Side-chain recognition between a minibinder and a CR-type domain

The target is a CR-type domain-containing protein from a candidate division Zixibacteria bacterium; the sequence may be just one domain of it.

Target sequence: MAMKIEIVERSGNAVVVECGSCRGTGESRHKRFCKACNGTGHVTLMCESEEIPIVSCSSCHGTGESQELVYCRACQGVGVVPAYGKYKIRKVERVD

The binder has 69 residues and starts as: NERKRVILMFARFVQANSKRIPGSFVVRMNRVIRRLRKKGKYSKARLFLKRAKTASLLELLRLIKEFAQ

In silico complex, binder last:
């Protein structure tokens, strides 16, 4: 399931989205801890400005993986990216 | 709206407690919250998170098991 984009919150240039590689579970389908979101199931995209659309990552088609258990490098496992501009991925610090 | 509130509430909890709560607990809590969200039990998910805010690690493990039922 690659094409639905789950935006939880947009506040200024910060957009909270569901993590694509784990589908919001915080773990892979093989029960491996999801490093893309540090287990929370969501990440924040820090965009260049407000109102930039969020789109599916064209490299992984929204899956967050380039192949099984390998995170997509283009989106760092998130599965979605801002439509244009530079951005940073912000996630909660790893707790263990 | 209720789904969003639960998701953000959990994110804030993890951010505030990241040093004291292991990642395995975060994943287990998320599993409980997602199950409750999918069943439409948003009030119960919020109660879980409110109880978790003041819980020790030992109590948090008990809460996880309690709310996983």
């Amino acid at each position: 399931m690659a094409m639905k984009i789950e935006i939880v919150e947009r506040s200024g240039n910060a957009v909270v989205v569901e993590c694509g590689s784990c589908r919001g579970t915080g773990e892979s389908r093989h029960k491996r801890f999801c490093k893309a979101c540090n287990g929370t199931g969501h990440v924040t995209l820090m965009c260049e400005s407000e109102e930039i659309p969020i789109v599916s990552c064209s490299s992984c088609h929204g899956t967050g993986e380039s192949q099984e258990l390998v995170y997509c490098r283009a989106c760092q496992g998130v599965g979605v990216v801002p439509a244009y501009g530079k951005y940073k991925i912000r996630k909660v610090e790893r707790v263990d | 709206n209720e789904r969003k509130r639960v998701i953000l509430m959990f994110a804030r909890f993890v951010q505030a407690n990241s040093k004291r709560i292991p990642g395995s607990f975060v994943v287990r809590m998320n599993r409980v919250i997602r199950r409750l969200r999918k069943k439409g039990k948003y009030s119960k998910a919020r109660l879980f998170l409110k109880r978790a805010k003041t819980a020790s690690l030992l109590e948090l493990l008990r809460l996880i098991k309690e709310f996983a039922q």

The site combines strands, bearing target V8, E9, V16, E18 and H42, with loops that include R23 to E27, F33, G39, T40 and V92. Binder helix 1 lies along the strands and reaches T40 and V92, while helix 2 meets the glycine-rich loops.

All structures here, and the effect of each edit on binding, are inferred by computation rather than measured. Each mutant is built from the best design so far, the incumbent, and compared with it. Edits always name binder residues.

Mutant 1. The edits are I21->E, at a loop residue with no steady target contact, and V26->N, at a helix 2 valine resting on target G39 and T40. Predicted affinity shows a loss. No reliable bound arrangement emerges. A polar amide may suit this close contact less than valine does, though the new glutamate could also be responsible.

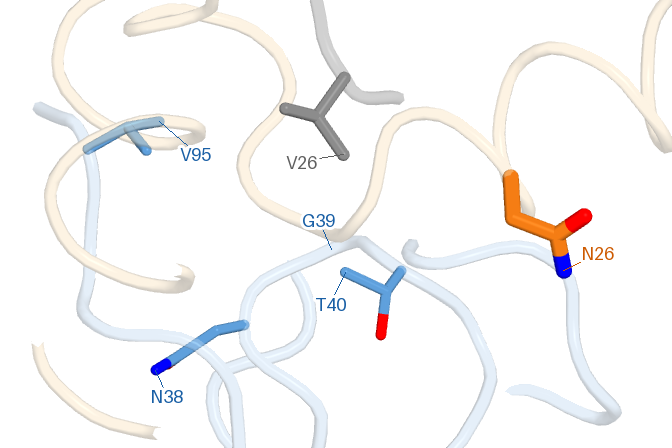
V26->N overlaid on the earlier pose near target G39 and T40, with the old side chain gray, the new one orange and target residues blue, as in all close-ups. Dashes in these pictures mark polar contacts in a single prediction; some don't hold up in repeat predictions, and the text doesn't count them.

Mutant 2. V26->Y changes the same contact with target G39 and T40, while K53->A alters a helix 3 residue with no lasting hold on the target. After these edits, the binder is expected to lose affinity relative to the incumbent. Its placement is uncertain. Tyrosine may be too bulky here, but the two edits cannot be separated.

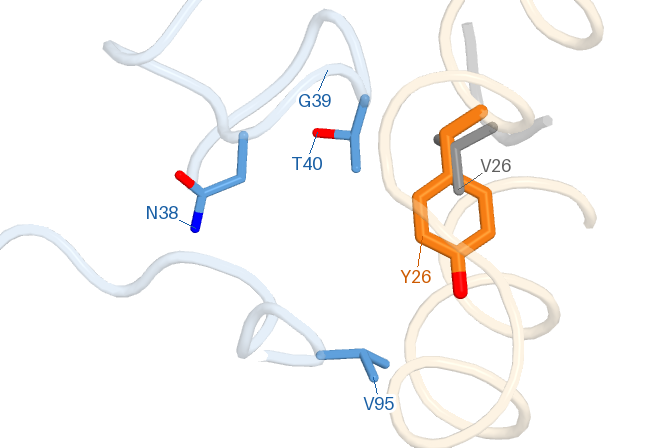
V26->Y beside target N38, G39, T40 and V95.

Mutant 3. L8->M replaces a helix 1 leucine lying against target V8 and E9, and G23->K replaces a helix 2 glycine that only grazes target F33. The computed call is that binding is up, and both edits pass into the incumbent. The pose shifts: M8 meets target V16 and E93, and binder K23 and V26 both lie against F33. Binder R3 loses its salt bridge to target E6, and binder V14 leaves target V92. Lysine's hydrocarbon stem may cover the aromatic ring as glycine cannot, although either edit could account for the gain.

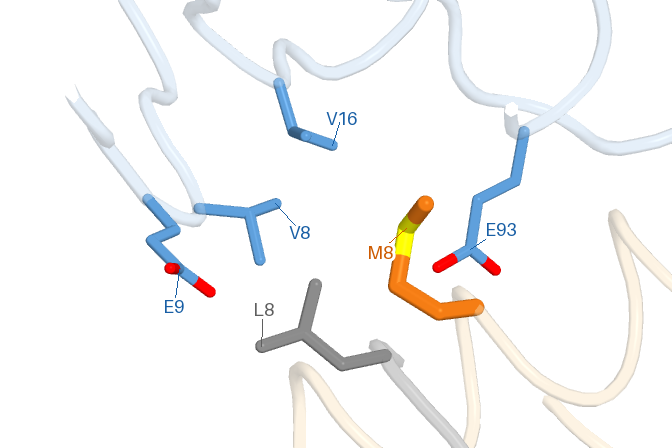
L8->M among target V8, E9, V16 and E93.

Mutant 4. K23->L changes the residue on target F33, and R31->E reverses the charge of a helix 2 arginine paired with target E27. Swap these in and the design is predicted to be a much weaker binder. No trustworthy complex is found. Repulsion between E31 and target E27 is plausible, but the leucine may contribute.

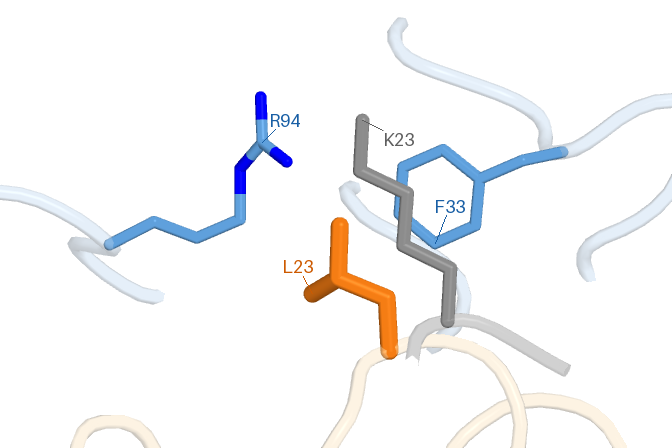
K23->L near target F33 and R94.

Mutant 5. R34->N shortens a helix 2 arginine that hydrogen-bonds to the backbone of target R23 and G24 and lies across G24 and T25. What it produces in the prediction is weaker binding. Asparagine keeps only the bond to G24, and binder M8 slips off target V16. Arginine's reach probably matters, letting one side chain both cover the loop and bond to it.

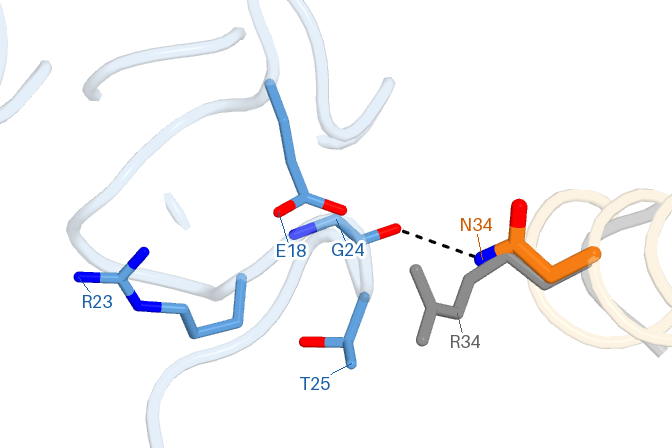
R34->N with target E18, R23, G24 and T25.

Mutant 6. K23->G removes a side chain touching target F33, and V27->A trims a helix 2 valine touching target E27 and F33. The pair is computed to be strongly unfavorable for binding. The binder finds no dependable position. Both edits strip carbon from around F33, which may leave the ring poorly covered.

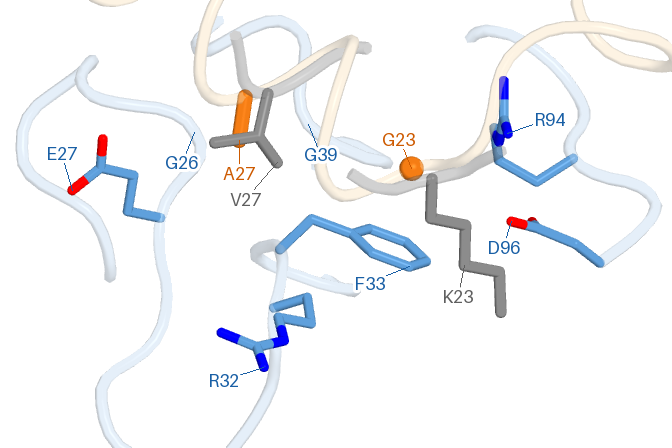
V27->A and K23->G near target G26, E27 and F33.

Mutant 7. V14->L enlarges a helix 1 valine that sits against target T40. Predicted affinity shows a large loss. The docking becomes uncertain. Since the edit stands alone and preserves nonpolar character, shape is the likely cause: leucine may reach too far for the space beside T40.

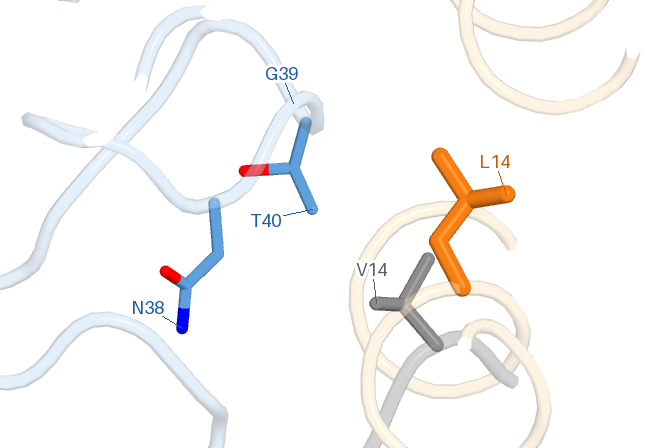
V14->L overlaid on the earlier pose, with target N38, G39 and T40.

Mutant 8. F10->A removes a helix 1 ring from target T40, and R34->H replaces the arginine bonded to the backbone of target R23 and G24. After these edits, the binder is expected to show a large loss in affinity relative to the incumbent. No convincing pose remains. Histidine, like asparagine, lacks arginine's reach, and losing the phenyl ring may add to the cost.

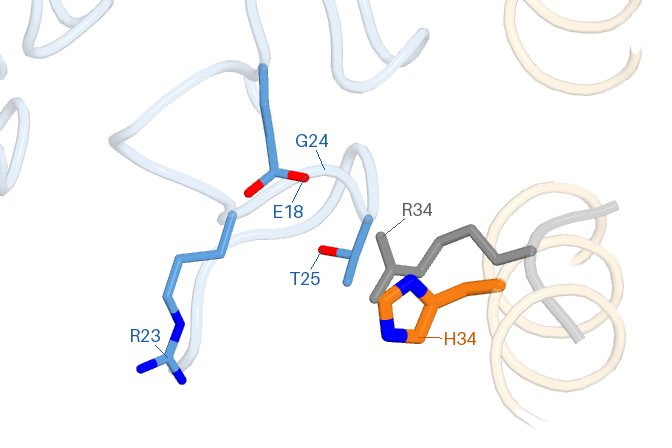
R34->H with target E18, R23, G24 and T25.

Mutant 9. I7->Q changes a helix 1 isoleucine on target V8 and H42, F10->H changes the ring on target T40, and R37->K changes a helix 2 arginine that just brushes H42. The modelled call is that binding is down. The binder adopts a different pose, with Q7 hydrogen-bonded to target E6, H10 against H42, and K37 in a salt bridge with target E18. These new contacts apparently do not repay the loss of the original nonpolar fit.

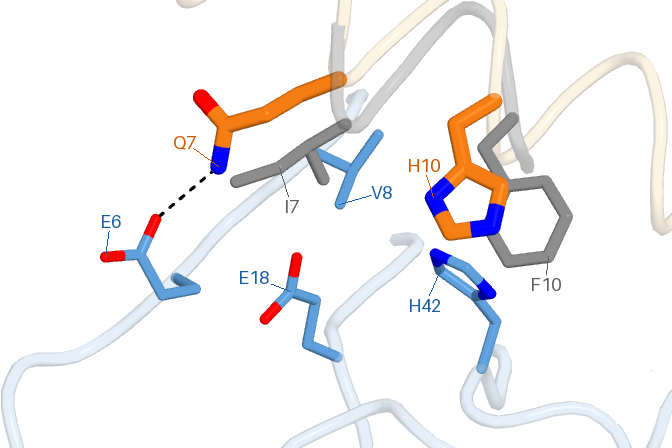
I7->Q and F10->H near target E6, V8, E18 and H42, with the old binder overlaid on the new pose.

Mutant 10. Q15->T shortens a helix 1 glutamine touching target V92, and K23->F replaces the lysine on target F33. With these swapped in, the design ends up a far weaker binder in the prediction. Its position is unresolved. A rigid ring may fit beside F33 less readily than a flexible chain, or threonine may fall short of V92.

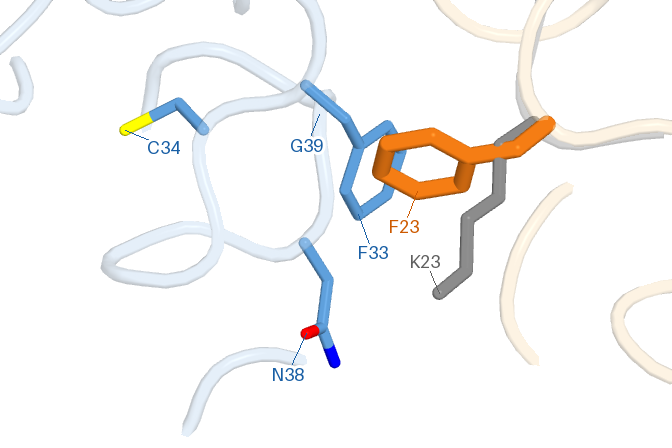
K23->F overlaid on the earlier pose, with target F33, C34, N38 and G39.

Mutant 11. Helix 1 takes I7->M at target V8 and H42, V14->S at target T40, and Q15->Y at target V92. What they produce is much weaker computed binding. The complex has no well-defined arrangement. Serine gives up nonpolar surface while methionine and tyrosine reshape other contacts, so no single cause can be assigned.

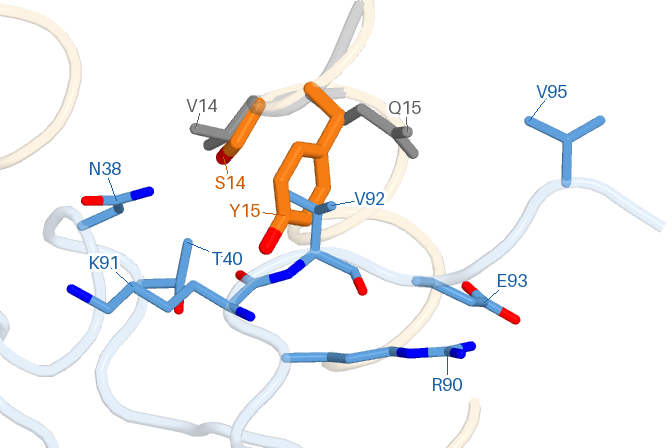
Q15->Y and V14->S overlaid on the earlier pose, near target T40, V92 and E93.

Mutant 12. M8->L restores leucine where methionine touches target V16 and E93, and K23->R changes the lysine on target F33. Together they are predicted to be about neutral for binding, and the incumbent stays. L8 touches E93 but not V16; binder R23 still covers F33, though close to the like charge of target K35. Methionine thus seems dispensable, which points to a long side chain at position 23 as the likelier source of the gain in mutant 3.

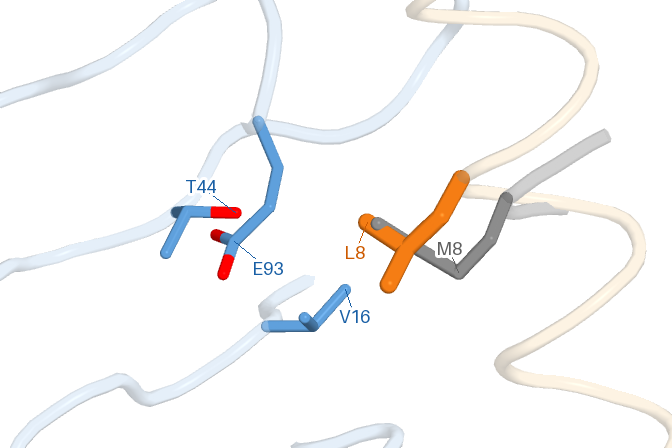
M8->L with target V16, T44 and E93.

Mutant 13. Helix 2 takes K23->P at target F33, V26->F at F33 and G39, and V27->S at target E27 and F33. Predicted affinity falls steeply. No credible pose is obtained. Proline may disturb the helix, phenylalanine may crowd the loop, and serine offers little to an aromatic ring; any of these could suffice.

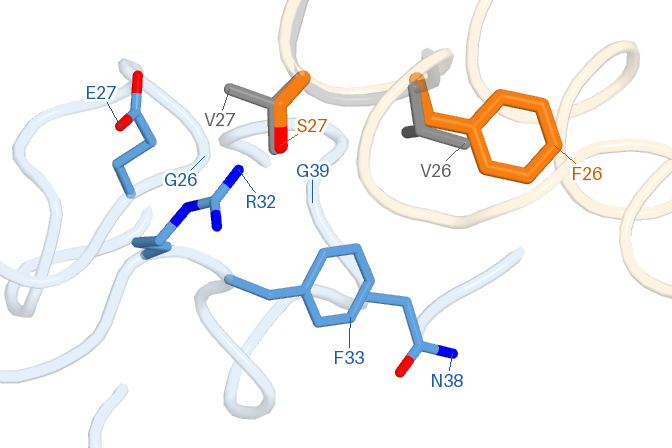
V27->S and V26->F overlaid on the earlier pose, near target E27, F33 and G39.

Mutant 14. N30->Y replaces a helix 2 asparagine that hydrogen-bonds to the backbone of target G24 and T25. After this edit, the binder is expected to have far lower affinity than the incumbent. It no longer docks with any certainty. A small amide can approach exposed backbone closely, whereas tyrosine probably both forfeits those bonds and obstructs the loop.

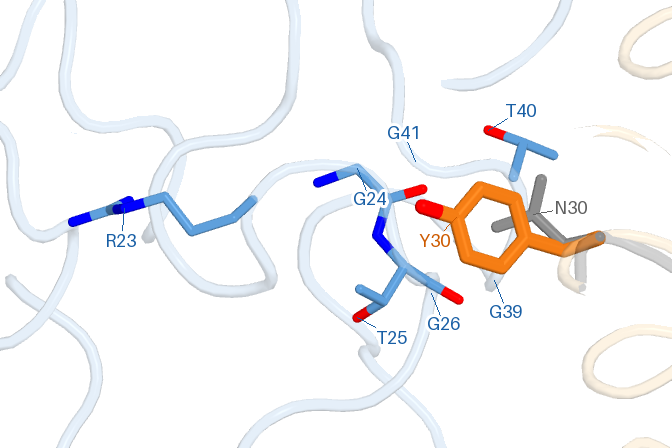
N30->Y overlaid on the earlier pose, near target G24, T25 and G26.

Mutant 15. A11->I enlarges a helix 1 alanine that makes only glancing contact with target T40. The computed call is that binding is up, and this mutant becomes the incumbent. I11 lies against target H42 and the pose shifts. Binder V14 regains target V92, and binder S18 bonds to the backbone of target E93. In exchange, binder K4 loses its salt bridge to target E9, M8 leaves E93, and V26 leaves F33. Isoleucine probably fills space that alanine left empty, reseating the helix.

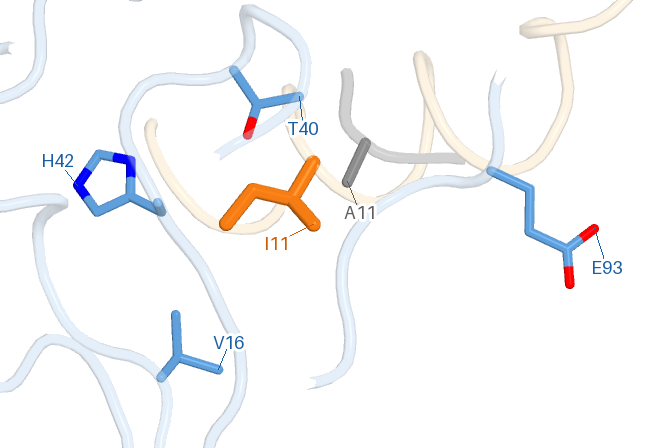
A11->I among target V16, T40, H42 and E93.

Mutant 16. K4->H changes a helix 1 lysine resting on target V8, and V27->I lengthens the valine on target E27 and F33. Swap these in and the design is modelled as a much weaker binder. There is no reliable pose, so contacts cannot explain why such modest changes cost so much.

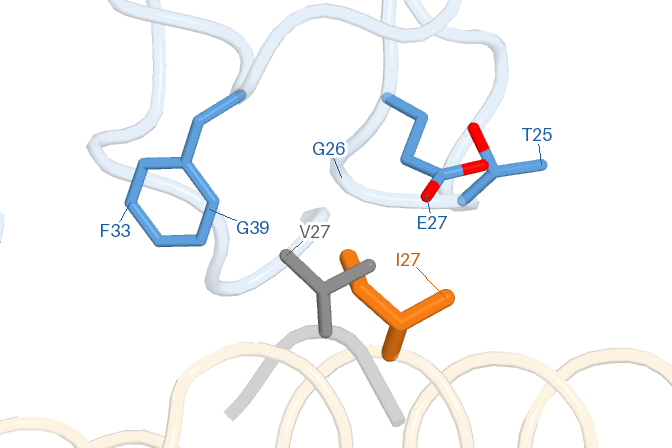
V27->I near target G26, E27, F33 and G39.

Mutant 17. K4->H and V27->I, at target V8 and at E27 and F33, are now joined by R31->Q, which replaces the arginine salt-bridged to E27. What the three produce is tighter predicted binding, and all enter the incumbent. H4 lies against target E6 and V8 and hydrogen-bonds to E6, I27 extends its contact to target G26 and G39, and binder R12 pairs with target E9. Q31 scarcely reaches E27. Only R31->Q separates this mutant from the previous one, so it makes the difference in this background. Its own contacts do not say why; perhaps the smaller residue lets I27 settle.

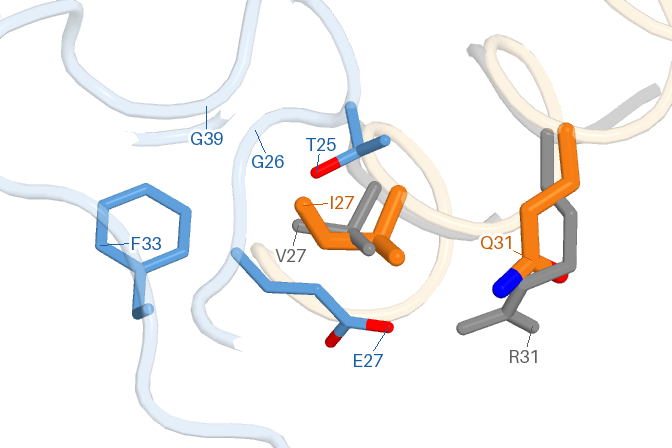
V27->I and R31->Q near target G26, E27, F33 and G39.

Mutant 18. I7->V takes one carbon from the isoleucine on target V8 and H42. The edit is predicted to be strongly unfavorable for binding. Valine touches the same residues, and binder R34 even gains a salt bridge to target E18, but binder H4 loses its hold on target E6 and binder M8 leaves V8. Isoleucine's particular size and shape may position this end of helix 1 for its neighbors.

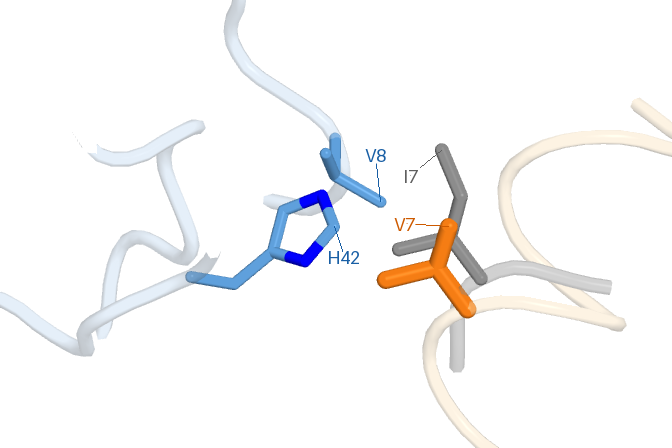
I7->V beside target V8 and H42.

Mutant 19. I7->M alters the contact with target V8 and H42, S18->D replaces the helix 1 serine bonded to the backbone of target E93, and R34->Y replaces the arginine on target G24 and T25. Predicted affinity drops sharply. The binder's placement is again unclear. Aspartate brings negative charge near E93, and the other edits disturb positions that already appear sensitive, so the cause may be shared.

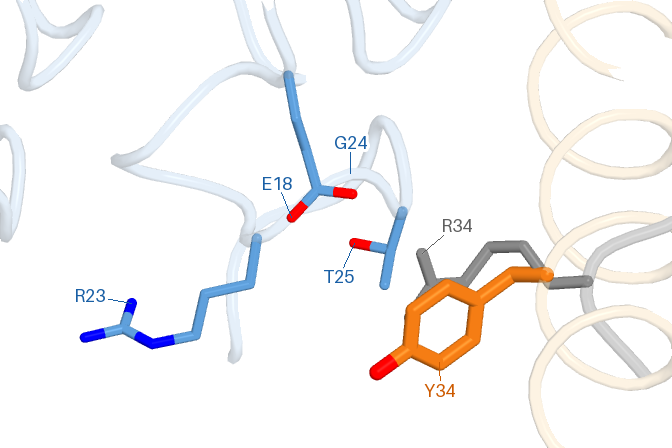
R34->Y with target E18, R23, G24 and T25.

The best design overall is mutant 17, carrying K4->H, L8->M, A11->I, G23->K, V27->I and R31->Q. Its modelled interface is confident, and it is predicted to bind far better than the starting design.

Final sequence: NERHRVIMMFIRFVQANSKRIPKSFVIRMNQVIRRLRKKGKYSKARLFLKRAKTASLLELLRLIKEFAQ

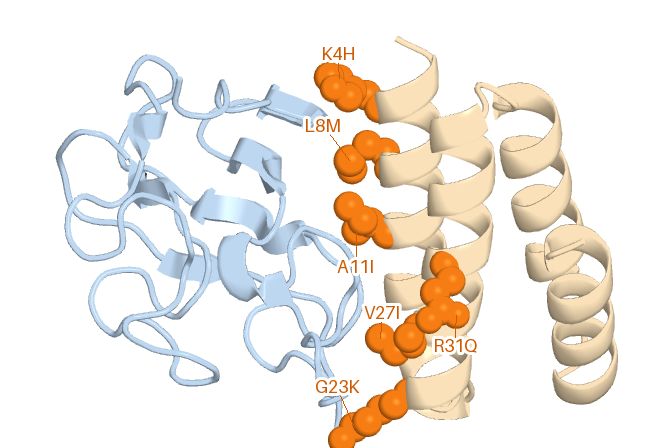
The final complex, with the target pale blue, the binder pale orange and side chains that differ from the start as orange spheres.

On helix 1, the predictions favor closely fitted nonpolar side chains: isoleucine at binder position 7 against target V8 and H42, isoleucine at 11 against H42, and valine at 14 against T40 and V92. Single edits support all three. F10 also covers T40, and position 8 seems to accept methionine or leucine. Around these, binder R3, H4 and R12 engage target E6 and E9, Q15 touches V92, and S18 bonds to the backbone of E93, though their separate worth is untested.

On helix 2, the predictions favor asparagine at 30 and arginine at 34, which bond to the backbone of the target's G24 and T25 loop. Target F33 appears best served by a long lysine or arginine at 23 and a branched nonpolar residue at 27, with a compact valine at 26 beside G39. Isoleucine at 27, together with histidine at 4, is favored only when accompanied by glutamine at 31.

The changes to avoid, on these predictions, are shrinking positions 7 or 34, enlarging 14 or 30, and, less certainly, placing rings at 23 or 26 or stripping side chains from around F33. Added salt bridges are a poor guide here, since predicted binding can fall as one forms and rise as one is given up.